Client: What stands out about the site on this DUF493 domain-containing protein from Flavobacteriaceae?

Consultant: A lysine on one of its strands, offering a positive charge among hydrophobic neighbours. All structures and outcomes here are computed, with no experimental confirmation.

Client: The target reads: MKTEQELQEFYERLKNELLETTVFPTKYLYKFIIPNEDSKLVQLEEVFKGTDAKITIKDSSKAKYKGVSVEITLQNPDEVIAYYKAAGKVEGILSL

The starting nanobody, numbered sequentially along its chain, reads: QVQLVESGGGSVQAGGSLRLSCAASGTTLSKHDLGWFRQAPGKEREGVAALYTPTGYTYYADSVKGRFTVSLDNAKNTVYLQMNSLKPEDTALYYCAAIDIDSGLIIFFDDIDYWGQGTQVTVSA

Co-folded model of the target and the binder:
């Protein structure tokens, strides 16, 4: 389980890197791993509902997990972080 | 044309350490998900460690967790696997692998874009 401090350090580091390296608006690629449960996939998809997101789903080799790739056009680093936070509410999710 | 070249393998006694290197040409490794795989004689190839972009998340197989560390040196365009507290069961041919960040997920999926030739690690009791 990641601590709240570890999450804050990750968000701060990522925001700083984006400010230094990325021109917005940009296409951003999220990569998530979730347990292979329909309810968790629905929850994750709801995070991106109403957006231009392109979602690609693959099962792991033993079908215990789903890999979910989300390509989306984002306007600024705060939006990048906001979607990581929203997706993080899905129980058992791993952000890659 | 992307080429991955492993080095740093060799023979070591149990408890020892080795650092494997994987130097890349034809691409920038920081634009890829990166992994280390191994294959022992008579066994299937297995994922050992991965480094994901852009989060920097690292994955380790349970059998090596706490003993192995993956890292990337952007200046040298080289990914490393530091292997500590080596055991005879770590004996295998070790491969580095890269996948474009848009193509899939290393370790969980079979869609690997580039493989190295392998470097042998032998751990004697």
């Amino acid at each position: 389980m990641k601590t709240e401090q570890e999450l804050q350090e990750f968000y701060e580091r990522l925001k700083n890197e984006l400010l230094e390296t990325t021109v917005f608006p940009t296409k951003y690629l999220y990569k998530f791993i979730i347990p292979n449960e329909d309810s968790k996939l629905v929850q994750l998809e709801e995070v991106f509902k109403g957006t231009d997101a392109k979602i690609t789903i693959k099962d792991s080799s033993k079908a215990k997990y789903k890999g979910v790739s989300v390509e989306i056009t984002l306007q600024n680093p705060d939006e990048v972080i906001a979607y990581y936070k929203a997706a993080g509410k899905v129980e058992g999710i791993l952000s890659l | 044309q992307v080429q991955l070249v492993e080095s740093g393998g060799g023979s070591v006694q149990a408890g020892g350490s080795l650092r494997l290197s994987c130097a890349a040409s034809g691409t920038t490794l920081s634009k890829h998900d990166l992994g280390w795989f191994r294959q022992a004689p008579g066994k299937e190839r297995e994922g050992v460690a991965a480094l994901y972009t852009p989060t920097g998340y690292t994955y380790y197989a349970d059998s090596v967790k706490g003993r192995f560390t993956v890292s990337l040196d952007n200046a040298k365009n080289t990914v490393y696997l530091q292997m500590n507290s080596l055991k005879p069961e770590d004996t295998a041919l070790y491969y580095c692998a890269a996948i474009d960040i848009d193509s899939g997920l290393i370790i969980f999926f079979d869609d690997i874009d580039y493989w190295g030739q392998g470097t042998q690690v032998t751990v004697s009791a």

How do they meet?

Consultant: That lysine, target Lys31, forms a salt bridge with Asp33 in the binder's CDR1. CDR2 rests against target Phe10, Leu94 and Leu96, while CDR3 reaches target Ile33, Lys58 and Asp59. We compare each mutant with the incumbent, the best design so far.

Client: Would Ile101→Arg with Gly104→Ala, both in CDR3, be worth keeping?

Consultant: Yes, predicted binding improves greatly, making this the incumbent. Ile101 only grazes target Leu29 and Lys31, whereas arginine lies against Lys31, despite their like charges, and hydrogen-bonds to the target's Leu96 backbone. Gly104 has no steady contact, but alanine meets target Leu29 and bonds through its backbone to Ser69. The pose shifts, adding backbone bonds from binder Ser103 and Ile106 to target Lys31. Neither swap can take sole credit.

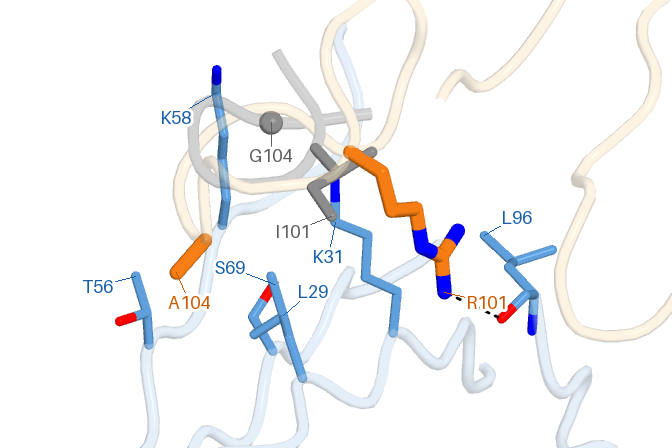
Ile101→Arg and Gly104→Ala, with old side chains gray, new ones orange, and target residues including Leu29, Lys31, Ser69 and Leu96 blue. Dashes in these pictures mark polar contacts in a single prediction; the discussion ignores those that don't recur across predictions.

Client: Is binding enhanced by Thr55→Ser in CDR2?

Consultant: No, it is predicted to diminish. Threonine nestles against target Phe10, Tyr84, Ser95 and Leu96 and hydrogen-bonds to the Ser95 backbone. Serine keeps only Leu96, so the missing methyl group seems to matter in this pose.

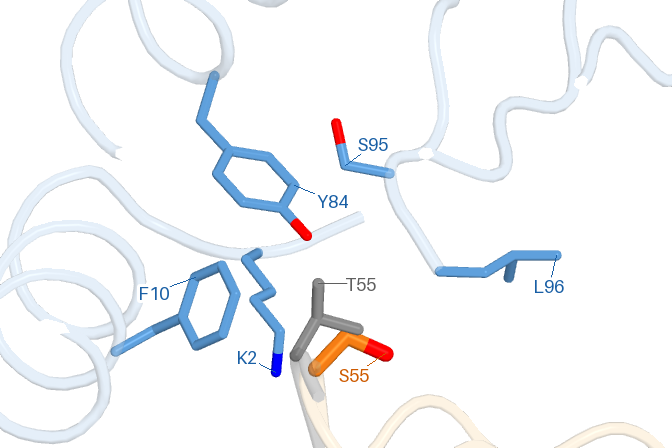
Thr55→Ser beside target Phe10, Tyr84, Ser95 and Leu96.

Client: Does Asp33→Glu in CDR1 gain or lose affinity?

Consultant: It loses modelled affinity. The salt bridge to target Lys31 survives, but binder Ser103 and Ile106 lose their backbone bonds to that lysine, although new bonds appear elsewhere. The longer acid may disturb the arrangement around it.

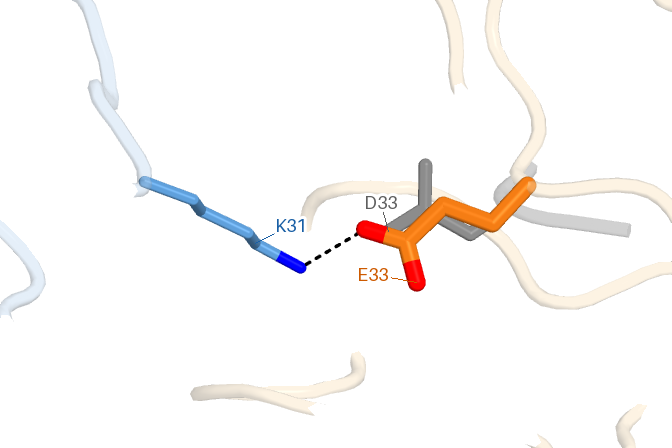
Asp33→Glu beside target Lys31.

Client: Should Pro54→Leu in CDR2 be avoided?

Consultant: No, it boosts predicted binding and becomes the incumbent. Proline merely brushes target Phe10, Tyr28, Tyr84 and Leu96. Leucine settles against Phe10 and Leu96, with a backbone hydrogen bond to target Arg13. The pose shifts too, but better filling of this hydrophobic patch is a plausible reason.

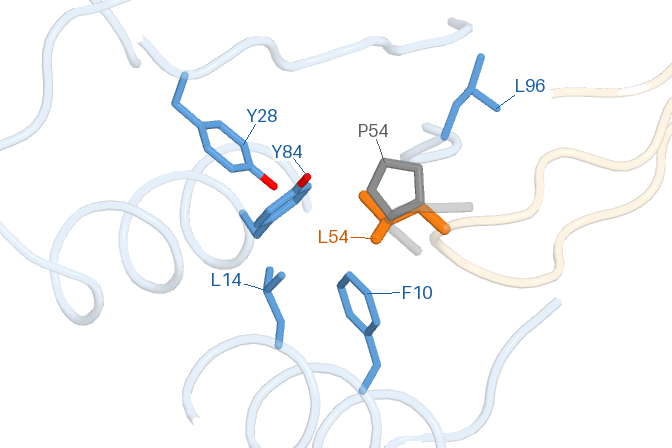
Pro54→Leu among target Phe10, Leu14, Tyr28, Tyr84 and Leu96.

Client: Would the binder's own Lys31→Arg in CDR1, with Leu105→Lys in CDR3, be worth adopting?

Consultant: Yes, computed binding improves, and both swaps join the incumbent. The contacts don't explain it. Binder position 31 has no steady partner before or after, and position 105 keeps the same backbone bond to target Lys31.

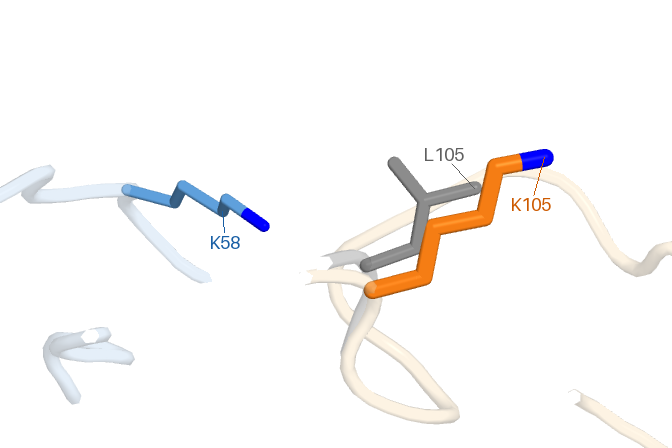
Leu105→Lys near target Lys58.

Client: Do His32→Tyr in CDR1 and Asp100→Ser in CDR3 enhance binding?

Consultant: No, the prediction is essentially unaltered, so the incumbent stays. Neither residue at 32 engages the target, and either residue at 100 only skims target Lys31. Binder Arg101 loses a backbone bond to that lysine without evident cost.

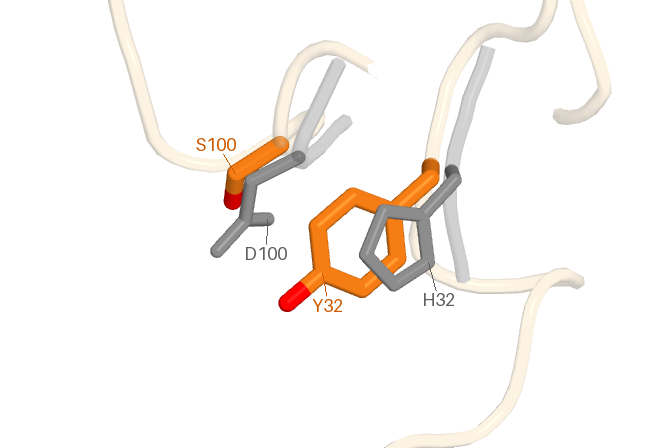
His32→Tyr and Asp100→Ser, with no target residue close enough to draw.

Client: Is affinity gained or lost with Leu34→Met in CDR1 plus Thr55→Ser?

Consultant: Neither; predicted affinity is about conserved. Position 34 makes no lasting contact either way. Serine keeps threonine's backbone bond to target Lys2 and its contact with Leu96, but lets go of Phe10 and Ser95. Since serine costs something in the earlier design, the methyl's value may depend on its surroundings.

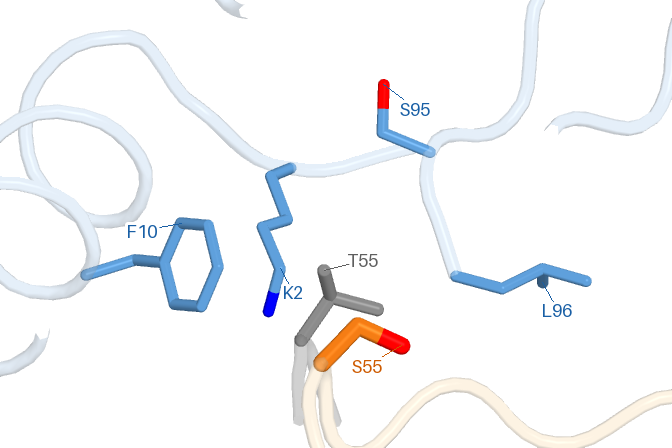
Thr55→Ser beside target Lys2, Phe10, Ser95 and Leu96.

Client: Should I avoid Asp100→Tyr with Phe109→Ser in CDR3?

Consultant: Yes, modelled binding drops. Position 100 still hardly reaches target Lys31. Phe109, however, lies across target Ile33, Lys58 to Ser60 and Tyr65 to Gly67, and little serine holds none of them. Losing that broad ring contact is the likelier cause, though the swaps aren't separated.

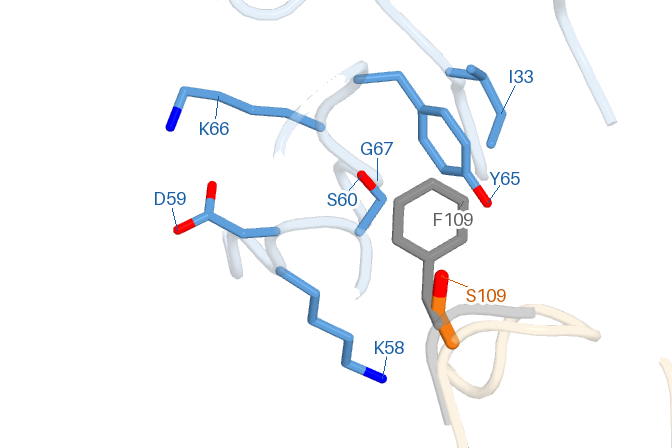
Phe109→Ser facing target Ile33, Lys58 to Ser60 and Tyr65 to Gly67.

Client: Would Asp100→Ser alone be worth keeping?

Consultant: Not especially; predicted binding barely changes. Both side chains sit at the fringe of target Lys31, and binder Arg101 again loses its backbone bond there. This acid's charge appears dispensable.

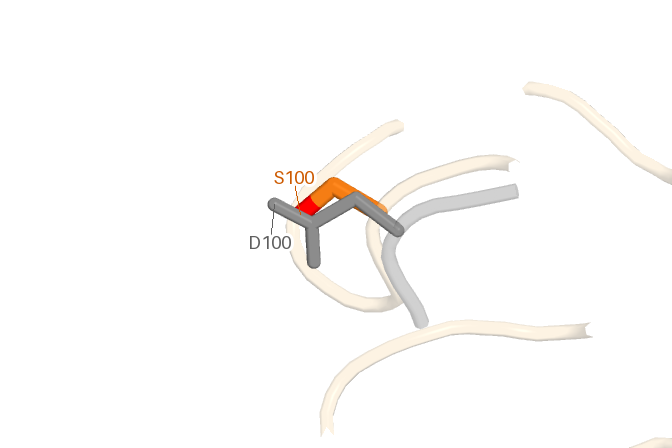
Asp100→Ser, with no target residue near enough to show.

Client: Does Asp33→Glu enhance binding in the present incumbent?

Consultant: No, computed binding is diminished. Here glutamate loses aspartate's salt bridge and scarcely meets target Lys31. The pose shifts, and binder Lys105 and Ile106 also release that lysine. With or without the bridge, glutamate fares worse, suggesting that length matters as well as charge.

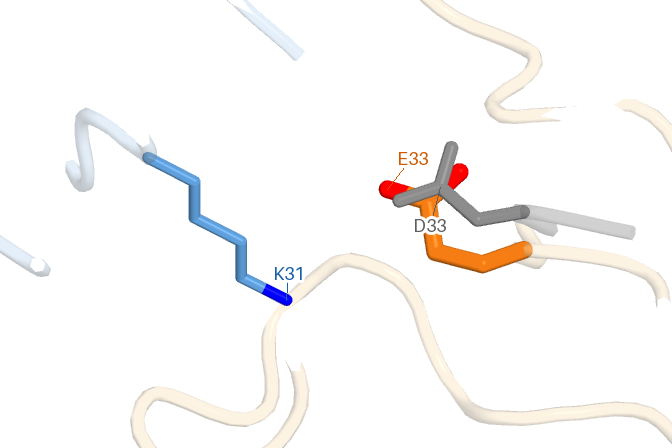
Asp33→Glu near target Lys31.

Client: Does affinity rise or fall with Asp102→Glu in CDR3?

Consultant: It is predicted to fall. Both acids only graze target Leu29, but binder Ala104 loses its backbone bond to target Lys58. The extra length may unsettle the loop indirectly.

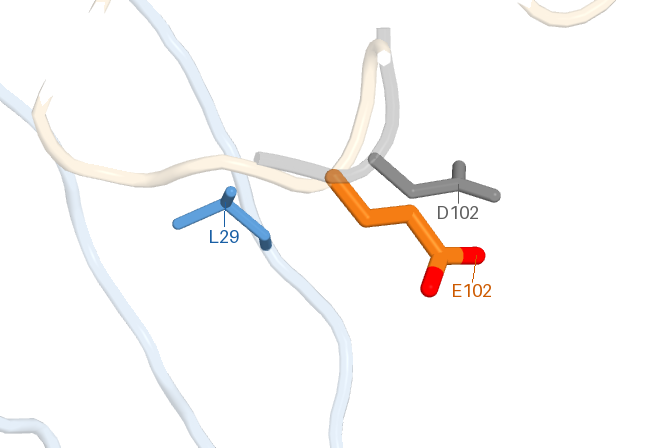
Asp102→Glu near target Leu29.

Client: Should the pair Arg31→Asn and Leu54→Phe be avoided?

Consultant: Yes, expected binding drops. Binder position 31 remains without a steady contact. Phenylalanine keeps target Phe10 and reaches Leu14, but forfeits leucine's backbone bond to Arg13. Binder Arg101 also comes close to the like charge of target Lys31. This mutant alone can't apportion the blame.

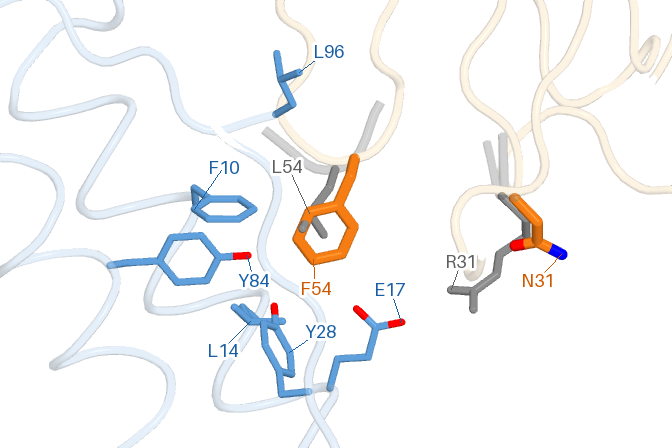
Leu54→Phe and Arg31→Asn, with target residues including Phe10, Leu14 and Leu96.

Client: Would Tyr52→Arg in CDR2 with Ser103→Ala in CDR3 be worth adopting?

Consultant: No, predicted binding declines sharply. Tyrosine rests on target Leu96. Arginine keeps that contact and bonds to the target's Leu29 backbone, but brings positive charge up against Lys31. Nearby, binder Leu54 leaves target Phe10, and Thr55 loses its bonds to target Lys2 and Ser95. Alanine preserves serine's backbone bond to target Lys31, so I suspect the arginine, without proof.

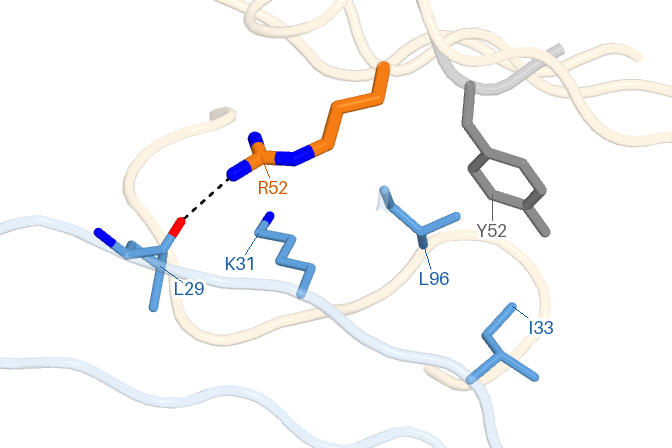
Tyr52→Arg beside target Leu29, Lys31, Ile33 and Leu96.

Client: Is binding enhanced by Lys105→Trp with Phe109→Tyr?

Consultant: No, it is greatly diminished in the prediction. Tryptophan trades lysine's backbone bond to target Lys31 for wide contact with Lys31, Ile33, Gly67 to Ser69 and Leu96, plus a hydrogen bond to Ser69. But the pose shifts, and tyrosine retains none of Phe109's contacts. Either the bulky tryptophan or the added hydroxyl could be dislodging CDR3.

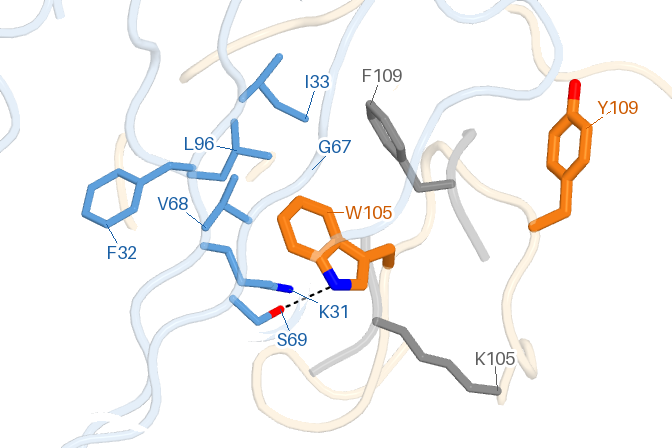
Lys105→Trp and Phe109→Tyr, with target residues including Lys31, Ile33, Ser69 and Leu96.

Client: Does Leu34→Met by itself gain or lose affinity?

Consultant: Neither; modelled affinity holds about level. Neither side chain has a steady target contact, and exchanging one hydrophobic residue for a similar one seems tolerated here.

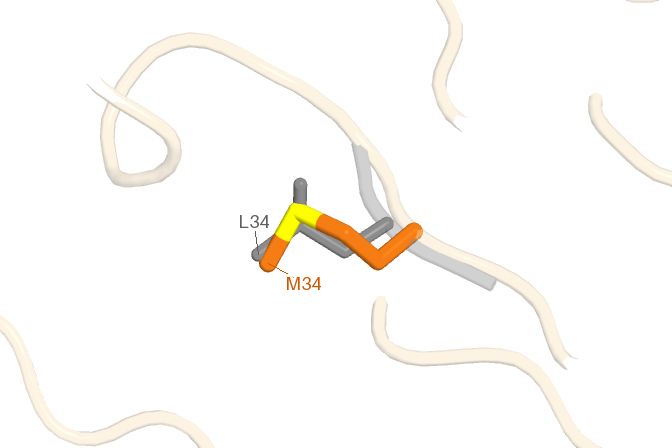
Leu34→Met, with no target residue close enough to appear.

Client: Should Leu54→Phe on its own be avoided?

Consultant: Yes, predicted binding drops, so this swap could account for the loss when paired with Arg31→Asn. The ring touches target Phe10, Leu14 and Leu96, but the backbone bond to Arg13 disappears again. Proline lacks that bond too at first, gaining it only in two weaker mutants, so the bond alone is no guarantee. Leucine may simply be the better-fitting size.

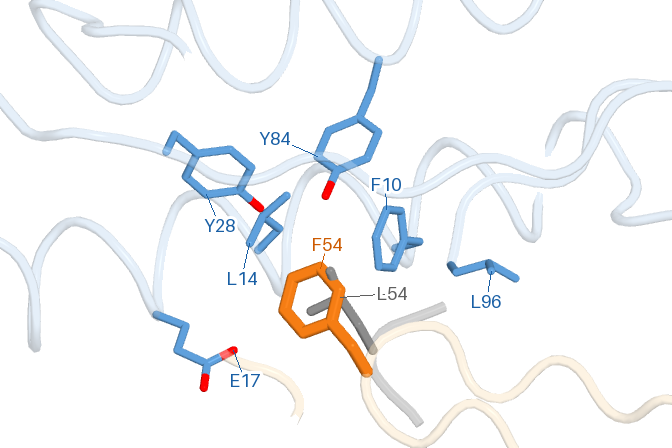
Leu54→Phe among target Phe10, Leu14, Tyr28, Tyr84 and Leu96.

Client: Would Thr55→Asn with Phe109→Lys be worth keeping?

Consultant: No, computed binding declines. Asparagine preserves threonine's hydrogen bonds and most of its packing. Lysine gains a salt bridge to target Asp59 and a bond to the Tyr65 backbone, but covers only Ile33, Lys58 and Asp59 of the ring's footprint. Those polar gains probably fail to repay the lost packing, although asparagine may contribute to the decline.

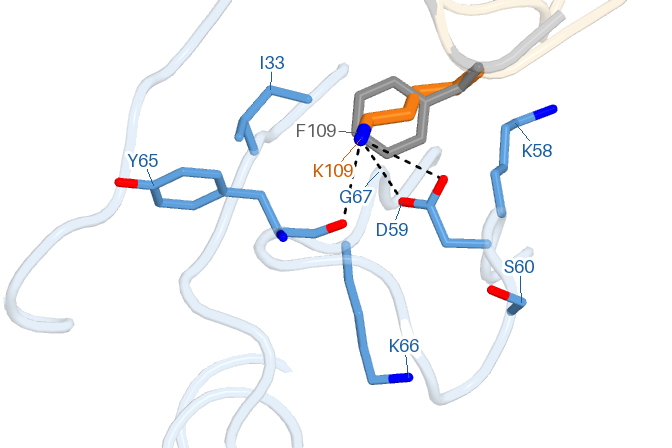
Phe109→Lys beside target Ile33, Lys58, Asp59 and Tyr65.

Client: Which design is best overall?

Consultant: The one carrying Lys31→Arg, Pro54→Leu, Ile101→Arg, Gly104→Ala and Leu105→Lys. It is predicted to bind far better than the starting nanobody, with a confidently modelled interface.

Its sequence is: QVQLVESGGGSVQAGGSLRLSCAASGTTLSRHDLGWFRQAPGKEREGVAALYTLTGYTYYADSVKGRFTVSLDNAKNTVYLQMNSLKPEDTALYYCAAIDRDSAKIIFFDDIDYWGQGTQVTVSA

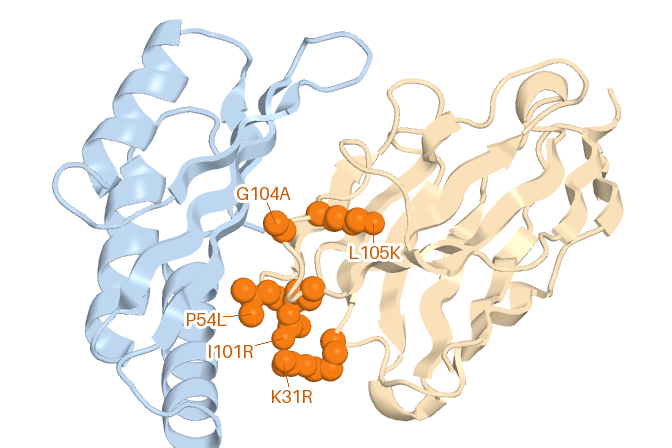
The final complex, with the target pale blue, the binder pale orange and side chains that differ from the start as orange spheres.

Client: So what does this target want from a binder?

Consultant: The predictions favor surrounding target Lys31 with a short acid, binder Asp33, and backbone hydrogen bonds from CDR3 positions 101, 103 and 105. Arg101 and Ala104 are favored as a pair, as are binder Arg31 and Lys105. At the hydrophobic patch around target Phe10 and Leu96, they favor an aromatic Tyr52, a medium-sized Leu54 and, depending on context, Thr55 over serine. Across target Ile33, Lys58 and their neighbours, they favor a phenylalanine ring at binder 109, with Asp110 forming a salt bridge to Lys58. Binder positions 32, 34 and 100 tolerate some change.

They disfavor lengthening the acids at binder 33 or 102 and enlarging Leu54 to phenylalanine. Replacing Phe109, or introducing Arg52 or Trp105, also looks risky, though those swaps appear only in pairs. Extra contacts do not reliably help when they displace the ones already holding the loops in place.